Designing a minibinder for a DUF1353 domain-containing protein

A tryptophan stands at the start of a helix on our target, a DUF1353 domain-containing protein. Hydrophobic side chains follow it along the helix, and arginines and lysines lie nearby.

Target sequence: MSGWEPGPNPFPEEKIERITDLTYVGELNFVRHAKVHLDKPPKSLWQLTGDFSATMTVHPKTGAAYALTITAPRGLYTDLSSVPKALWFVVGPIGNQLENSILHDYLYMAWTDHRDTAQREDWRFADKMFRVGLKKSGVGWLQRSLMFVAVHSCIGWGVFRTKPYSLEQRMNDWLPHLDPGHDRGS

Starting binder, 68 residues: PEEELFLRHLFDLVYFFFRFFLGGGNNPPPPPEDEEAIRAAQREFFQDLKESGELEEMFEDFLEERRR

Computed backbone of the complex, before any changes:
Amino acid sequence: MSGWEPGPNPFPEEKIERITDLTYVGELNFVRHAKVHLDKPPKSLWQLTGDFSATMTVHPKTGAAYALTITAPRGLYTDLSSVPKALWFVVGPIGNQLENSILHDYLYMAWTDHRDTAQREDWRFADKMFRVGLKKSGVGWLQRSLMFVAVHSCIGWGVFRTKPYSLEQRMNDWLPHLDPGHDRGS
Amino acid sequence: PEEELFLRHLFDLVYFFFRFFLGGGNNPPPPPEDEEAIRAAQREFFQDLKESGELEEMFEDFLEERRR
């Protein structure tokens, strides 16, 4: 029996033209579990043990800019990868891009709790945030452009819209091992 | 000028990625339809960048890198 409920919808309702002032809040802390605790999709054993957030200013195409906070919640399972393994020689060691990959992976799963069907504007927002975050993290123009192309290709849209399981499914498999109040809005 | 250089670089980078990673690594030489599929994916990618405003931002970022 699960007590988890989805948090607020992380996606803006309007078309976002630009993101500025992006910064990270919190520490990245993970635990790796033994394989016996996962069901069929995907086989990632890495789990966040605390909330991890980015704050930013979003500039909608119409209307005033406003502050937005996006939080990857404690308990989230991830495979620590937004970029195809074949491109890891370009990104280098795990480091500056890890924060962006975690939040990007979260957004790719999170829409399933808030939309009946995948929305292109949510996908565009997730990938825009990824590119802006890489720039903030000091990734050079060529490297971040290659990483952006990797996630924003037509294959990337396919990955975004065809997730094999919802965020709720991933979280519910492990809620008894975490805090029963995890999904509260605090 | 700078815009043409940016577009050429980005266009070649996207083509390289789609060719190398979409066309399939160890496969036999691609058929003629592979080239058409790559070009179609390229056009769709750039149209999406225009609609989302990403193209303009990537160009501004390119100019920033070249200010030296």

The binder's first helix lays leucines and phenylalanines across the hydrophobic surface, while its second and third helices bring acidic residues to the basic one. Its Phe6, Phe62 and Glu65 gather around that tryptophan, the target's Trp141. All structures and binding outcomes here are computed predictions, with no affinity measurements behind them. Each variant carries mutations in the binder and is compared with the incumbent, the best design so far.

Would F6R+E57I+F62Y tighten or loosen the grip on the target?

Prediction: Loosen it. Binder Arg6 gives up the phenylalanine's contact with target Trp141, though Tyr62 keeps its own. Binder Ile57 still touches target Arg18 but cannot form the glutamate's salt bridges to Lys128 and Arg131. The binder shifts, and its Phe17 leaves the hydrophobic patch. Any of the mutations could contribute, and the starting design stays.

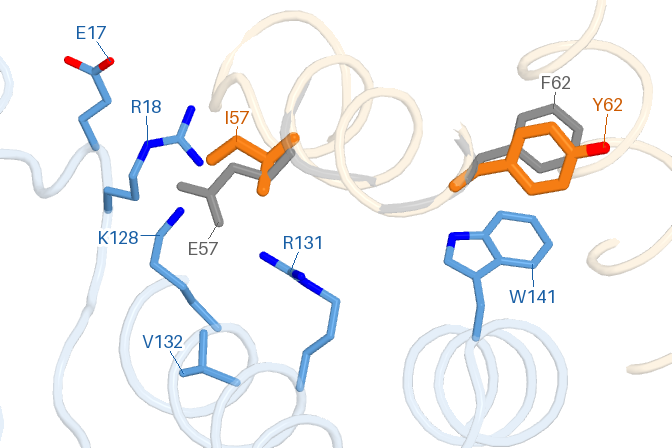
E57I and F62Y near target Arg18, Lys128, Arg131 and Trp141, with old side chains gray, new ones orange and target residues blue. The close-ups each come from a single predicted structure, whose polar contacts are dashed; the description keeps to bonds found in a majority of the models.

Does F21R make this a better binder?

Prediction: No, it is about the same. Binder Phe21 rests against target Ala86 and Leu87, whereas the arginine reaches Ile155. The ring's contacts seem dispensable, but the mutation is not kept.

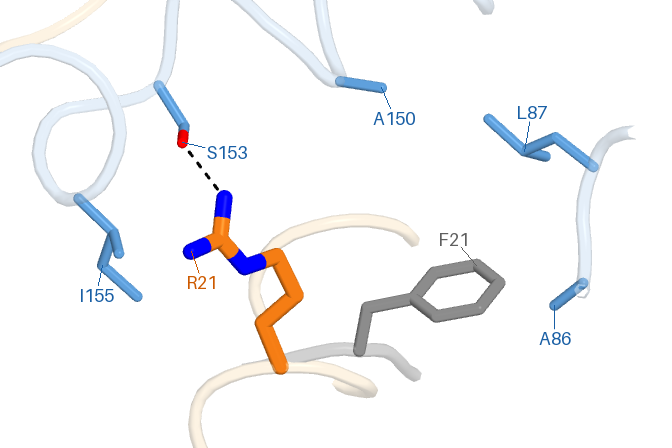
F21R beside target Ala86, Leu87 and Ile155.

What is the expected binding outcome of D61H relative to the incumbent?

Prediction: Likely much impaired. Binder Asp61 forms salt bridges with target Arg131, Lys135 and Arg144. With the larger, mostly neutral histidine, the binder cannot be placed reliably, suggesting that this positive cluster needs a negative partner.

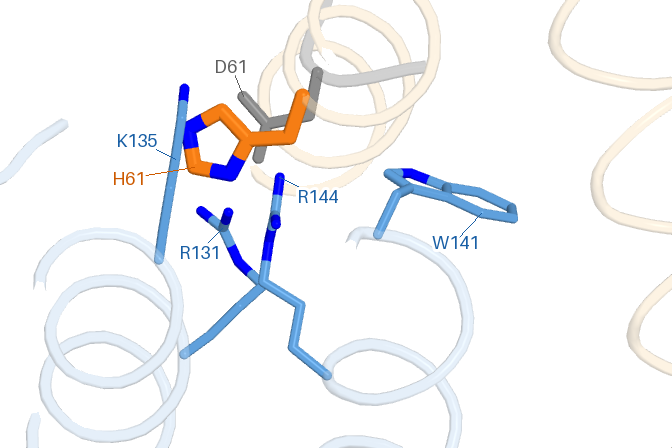
D61H, overlaid on the incumbent's pose, among target Arg131, Lys135, Trp141 and Arg144.

Would F17Y+M58V+D61W tighten or loosen the grip?

Prediction: Loosen it greatly. In the incumbent, Phe17 covers target Leu87, Val149 and Ala150, and binder Met58 lies against target Arg131, Ser145 and Phe148. The variant has no dependable placement. Losing binder Asp61 could be enough to explain this, although the effects are not separated.

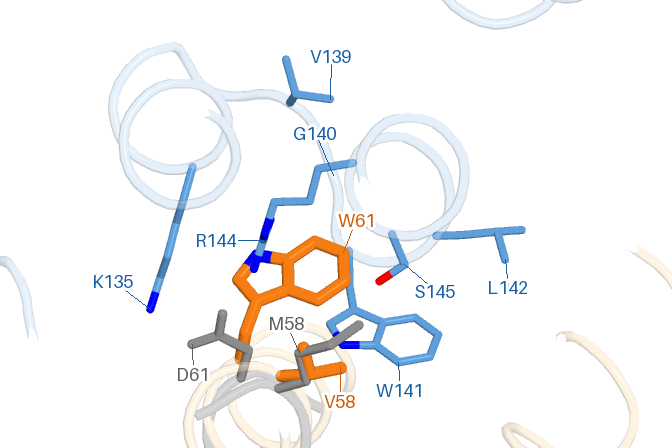
D61W and M58V, overlaid on the incumbent's pose, near target Lys135, Trp141, Arg144 and Ser145.

Does F21Y improve binding?

Prediction: No, it makes little difference. Binder Tyr21 loses the contacts with target Ala86 and Leu87 and finds no lasting replacement. The position again looks tolerant, and the incumbent stays.

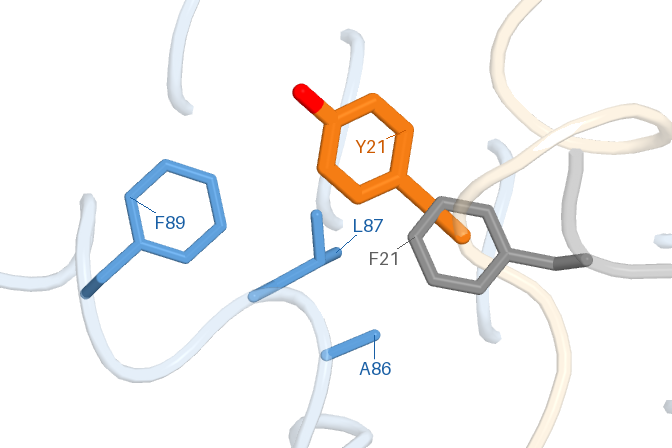
F21Y near target Ala86, Leu87 and Phe89.

How is F62I+E64W+E65P expected to bind relative to the incumbent?

Prediction: Likely far worse. The mutations replace binder Phe62 and Glu65, both against target Trp141, and remove the acid that pairs with target Lys135. Proline may also disrupt the helix. No trustworthy complex emerges to show which change matters most.

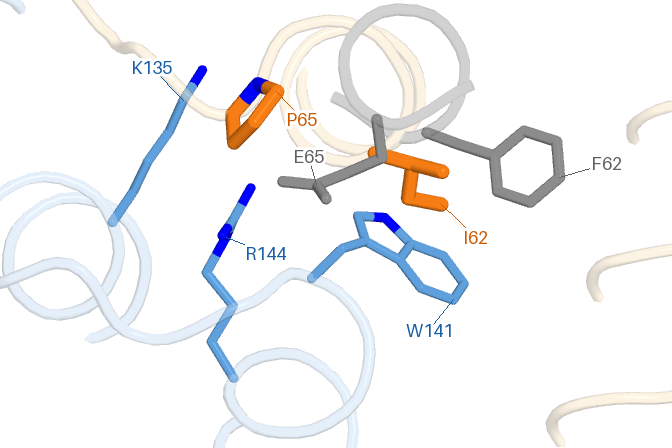
F62I and E65P, overlaid on the incumbent's pose, by target Lys135, Trp141 and Arg144.

Would L13F+F17Y+F62A strengthen or weaken the hold?

Prediction: Weaken it greatly. Binder Leu13 spans target Ser145, Leu146 and Val149, but phenylalanine reaches only Leu146. Binder Tyr17 moves to hydrogen-bond with the backbone of target Ala86, and binder Ala62 offers target Trp141 a much smaller side chain. The pose shifts, costing the second helix contacts with target Lys15 and Arg124. A new hydrogen bond apparently need not mean a better overall fit.

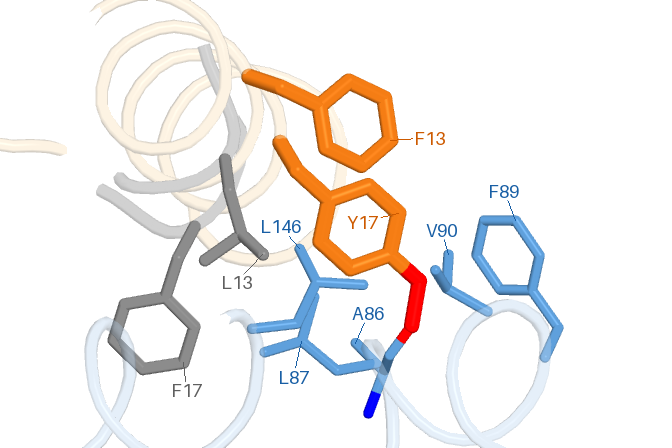
F17Y and L13F, with the old binder overlaid on the new pose, near target Ala86, Leu87, Phe89 and Leu146.

Does F17Y+A41S+E54F make a better binder?

Prediction: No, a far worse one. In the incumbent, Ala41 only grazes target Cys154, whereas binder Glu54 pairs with target Lys128 and Arg131. Putting a ring in place of that acid is a plausible cause, but the variant's position is uncertain and the mutation is not tested alone.

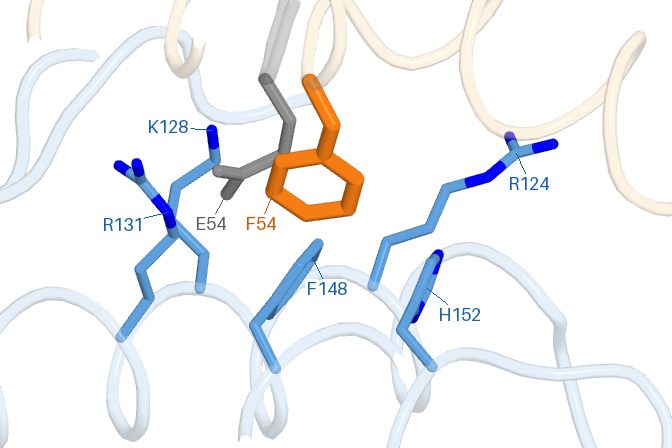
E54F among target Lys128, Arg131 and Phe148.

What should we expect of E64R compared with the incumbent?

Prediction: Binding is likely much impaired. Binder Glu64 forms a salt bridge with target Lys135, and after the charge reversal no convincing binding arrangement is found. Repulsion has probably replaced attraction.

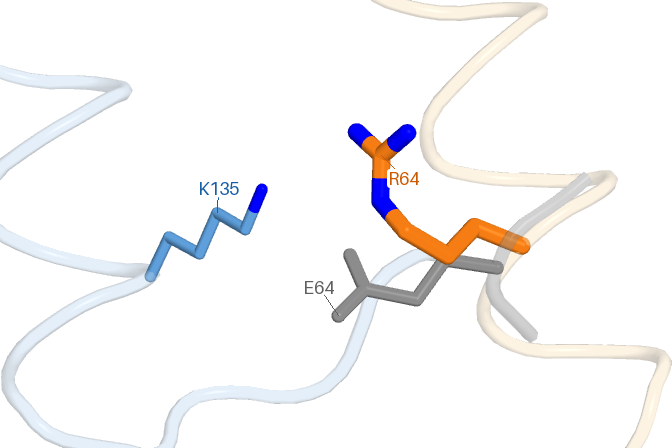
E64R beside target Lys135.

Would D48E tighten or loosen the grip?

Prediction: Tighten it. Binder Asp48 pairs with target Arg124 and hydrogen-bonds to His152. Glutamate retains those interactions, adds a salt bridge to target Arg120 and settles against Trp123 and His152. Its extra methylene seems to supply useful reach at the same charge. This variant becomes the incumbent.

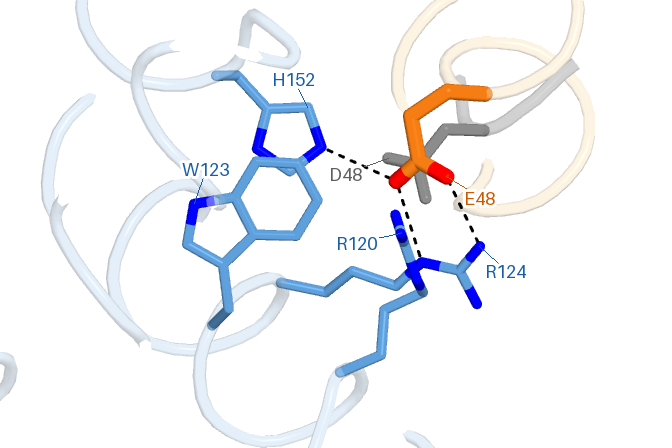
D48E among target Arg120, Trp123, Arg124 and His152.

Does N27Q+P28T+F45S make this a better binder?

Prediction: No, a much worse one. Binder loop positions 27 and 28 have no persistent target contact before or after. Binder Phe45 covers target Val149, His152 and Ser153; serine keeps only Ser153, adding a hydrogen bond to the Cys154 backbone as the pose shifts. The missing ring is the likeliest cause, though the loop changes could affect the fold.

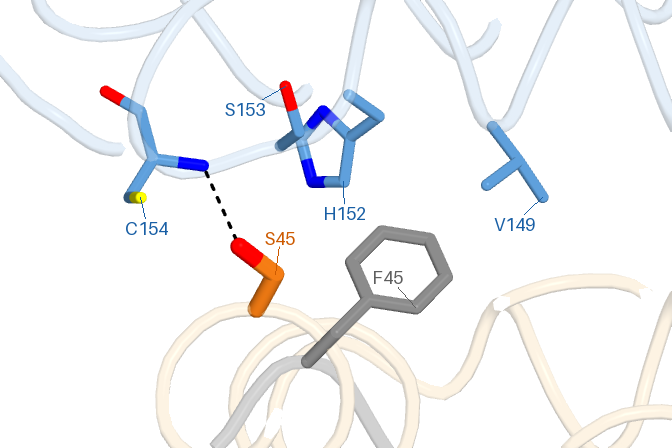
F45S near target Val149, His152, Ser153 and Cys154.

What is the expected binding outcome of H9A+V14A+E54D against the incumbent?

Prediction: Likely improved. Binder Ala9 touches target Trp141 as the histidine does, while binder Ala14 retains little of the valine's contact with target Val149. Binder Asp54 preserves the salt bridges to target Lys128 and Arg131 and nestles against Arg131 and Phe148. Elsewhere, binder Glu57 gains a bridge to target Arg18, and binder Glu48 loses its bridge to target Arg120. No single mutation can take the credit, and all three are carried forward.

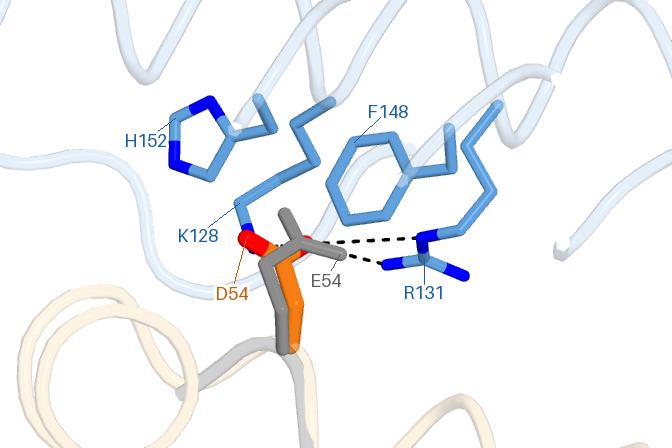
E54D among target Lys128, Arg131, Phe148 and His152.

Would F59K strengthen or weaken the hold?

Prediction: Neither, likely. Neither side chain at binder position 59 engages the target steadily, which may explain why so large a chemical change matters so little. It is not kept.

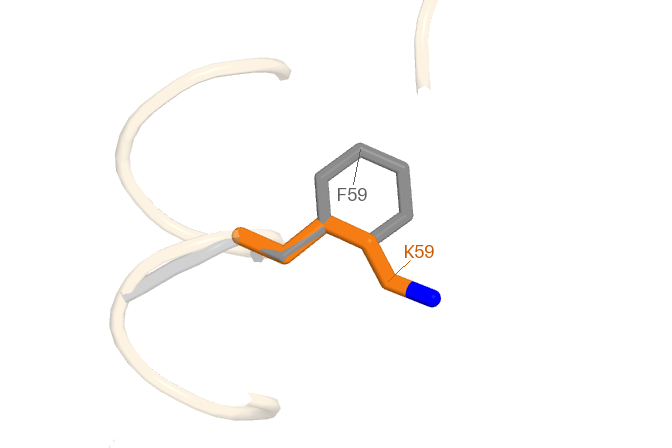
F59K, with no target residue near enough to draw.

Does F17Y alone improve binding?

Prediction: No, it is much the same. Tyrosine keeps the ring's contacts with target Val149, Ala150 and Ile155 and adds Leu87. The incumbent stays. This hints that the earlier losses involving F17Y come from its companion mutations, although those variants are built on the starting design.

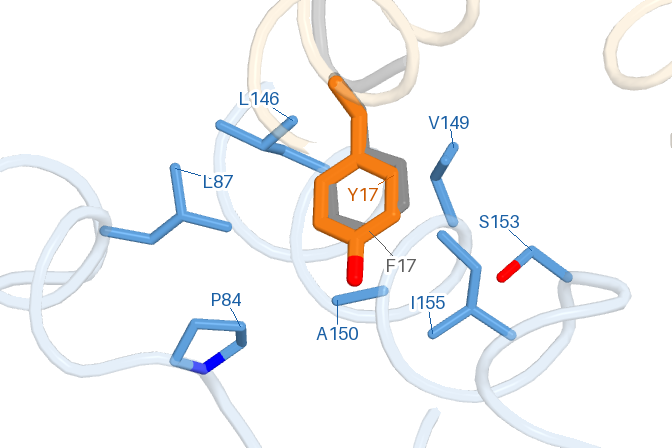
F17Y near target Leu87, Val149, Ala150 and Ile155.

How is A9S+F21Y+E51Q expected to compare with the incumbent?

Prediction: Likely comparable. Binder Ser9 still meets target Trp141, and binder Tyr21 keeps target Ile155 while losing Pro84. Binder Gln51 retains a backbone hydrogen bond with target Lys15 and adds a hydrogen bond to Arg124. None of the mutations is adopted.

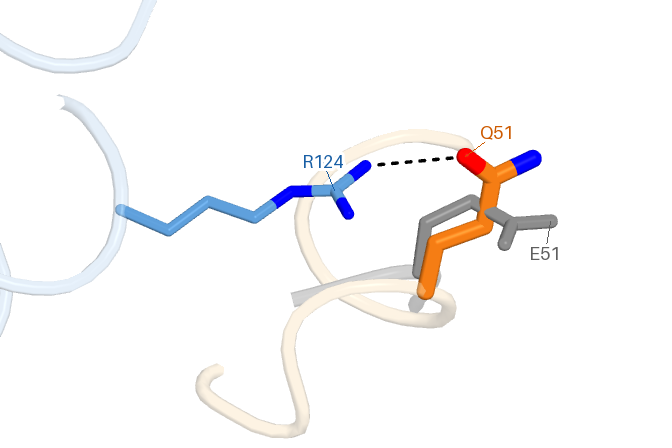
E51Q beside target Arg124.

Would L13F+F18T+D61M tighten or loosen the grip?

Prediction: Loosen it greatly. The incumbent's Leu13 contacts target Leu142, Ser145 and Leu146, and its Phe18 contacts target Ser153 and Ile155. The variant alters both, removes the charge of binder Asp61 and cannot be positioned with confidence. This fits the other losses at position 61, though the first-helix mutations may contribute.

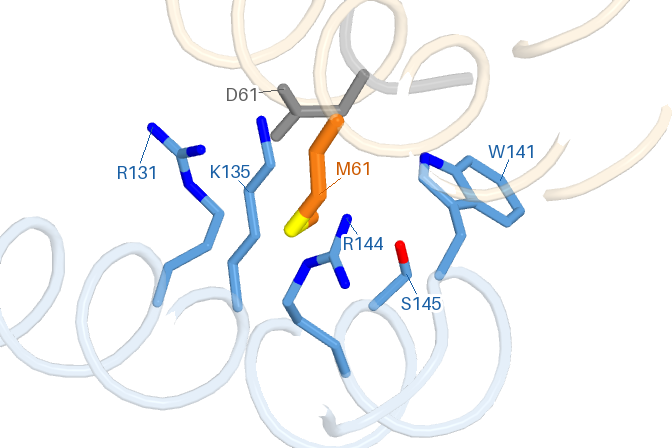
D61M, overlaid on the incumbent's pose, among target Arg131, Lys135, Trp141 and Arg144.

Does E51Q by itself make a better binder?

Prediction: No, it is about the same. Glutamine again keeps the backbone hydrogen bond with target Lys15 and hydrogen-bonds to Arg124. A charge seems unnecessary here, perhaps because a backbone bond does not require one. The incumbent stays.

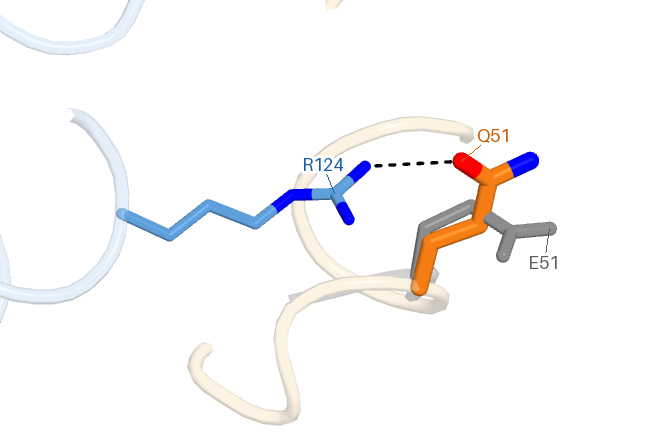
The lone E51Q mutation beside target Arg124.

The best design overall carries H9A+V14A+D48E+E54D. It is predicted to bind far better than the start, and its interface is modelled with confidence.

Final sequence: PEEELFLRALFDLAYFFFRFFLGGGNNPPPPPEDEEAIRAAQREFFQELKESGDLEEMFEDFLEERRR

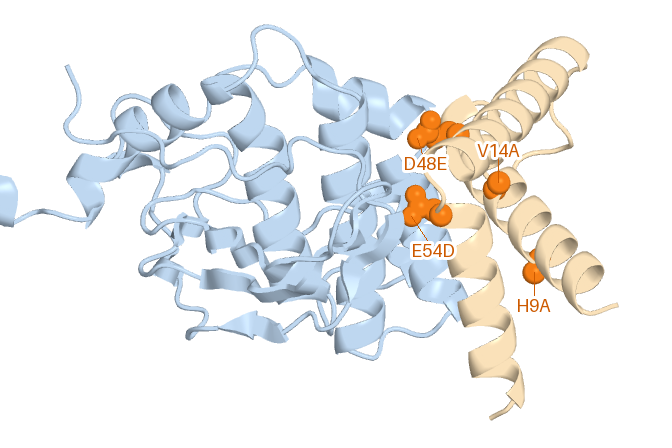
The whole final complex, with the target pale blue, the binder pale orange and side chains that differ from the start as orange spheres.

The predictions favor a binder that meets this target's basic surface with well-placed acids. Single mutations give the clearest support to binder Asp61, facing target Arg131, Lys135 and Arg144; binder Glu64, facing target Lys135; and glutamate over aspartate at binder position 48, facing target Trp123, Arg124 and His152. An acid at binder position 54 also appears to suit target Lys128 and Arg131, though aspartate is favored only as part of a combination.

Beside these charges, the favored design covers the target from Trp141 to Ile155 with hydrophobic side chains, notably binder Leu13, Phe17, Phe18, Phe45, Met58 and Phe62, whose individual contributions are less certain. Binder positions 21, 51 and 59 tolerate the substitutions tried, and position 17 accepts tyrosine. The predictions argue against neutralizing position 61, reversing the charge at 64 and, more tentatively, stripping the aromatic rings from 45 and 62 or enlarging the leucine at 13.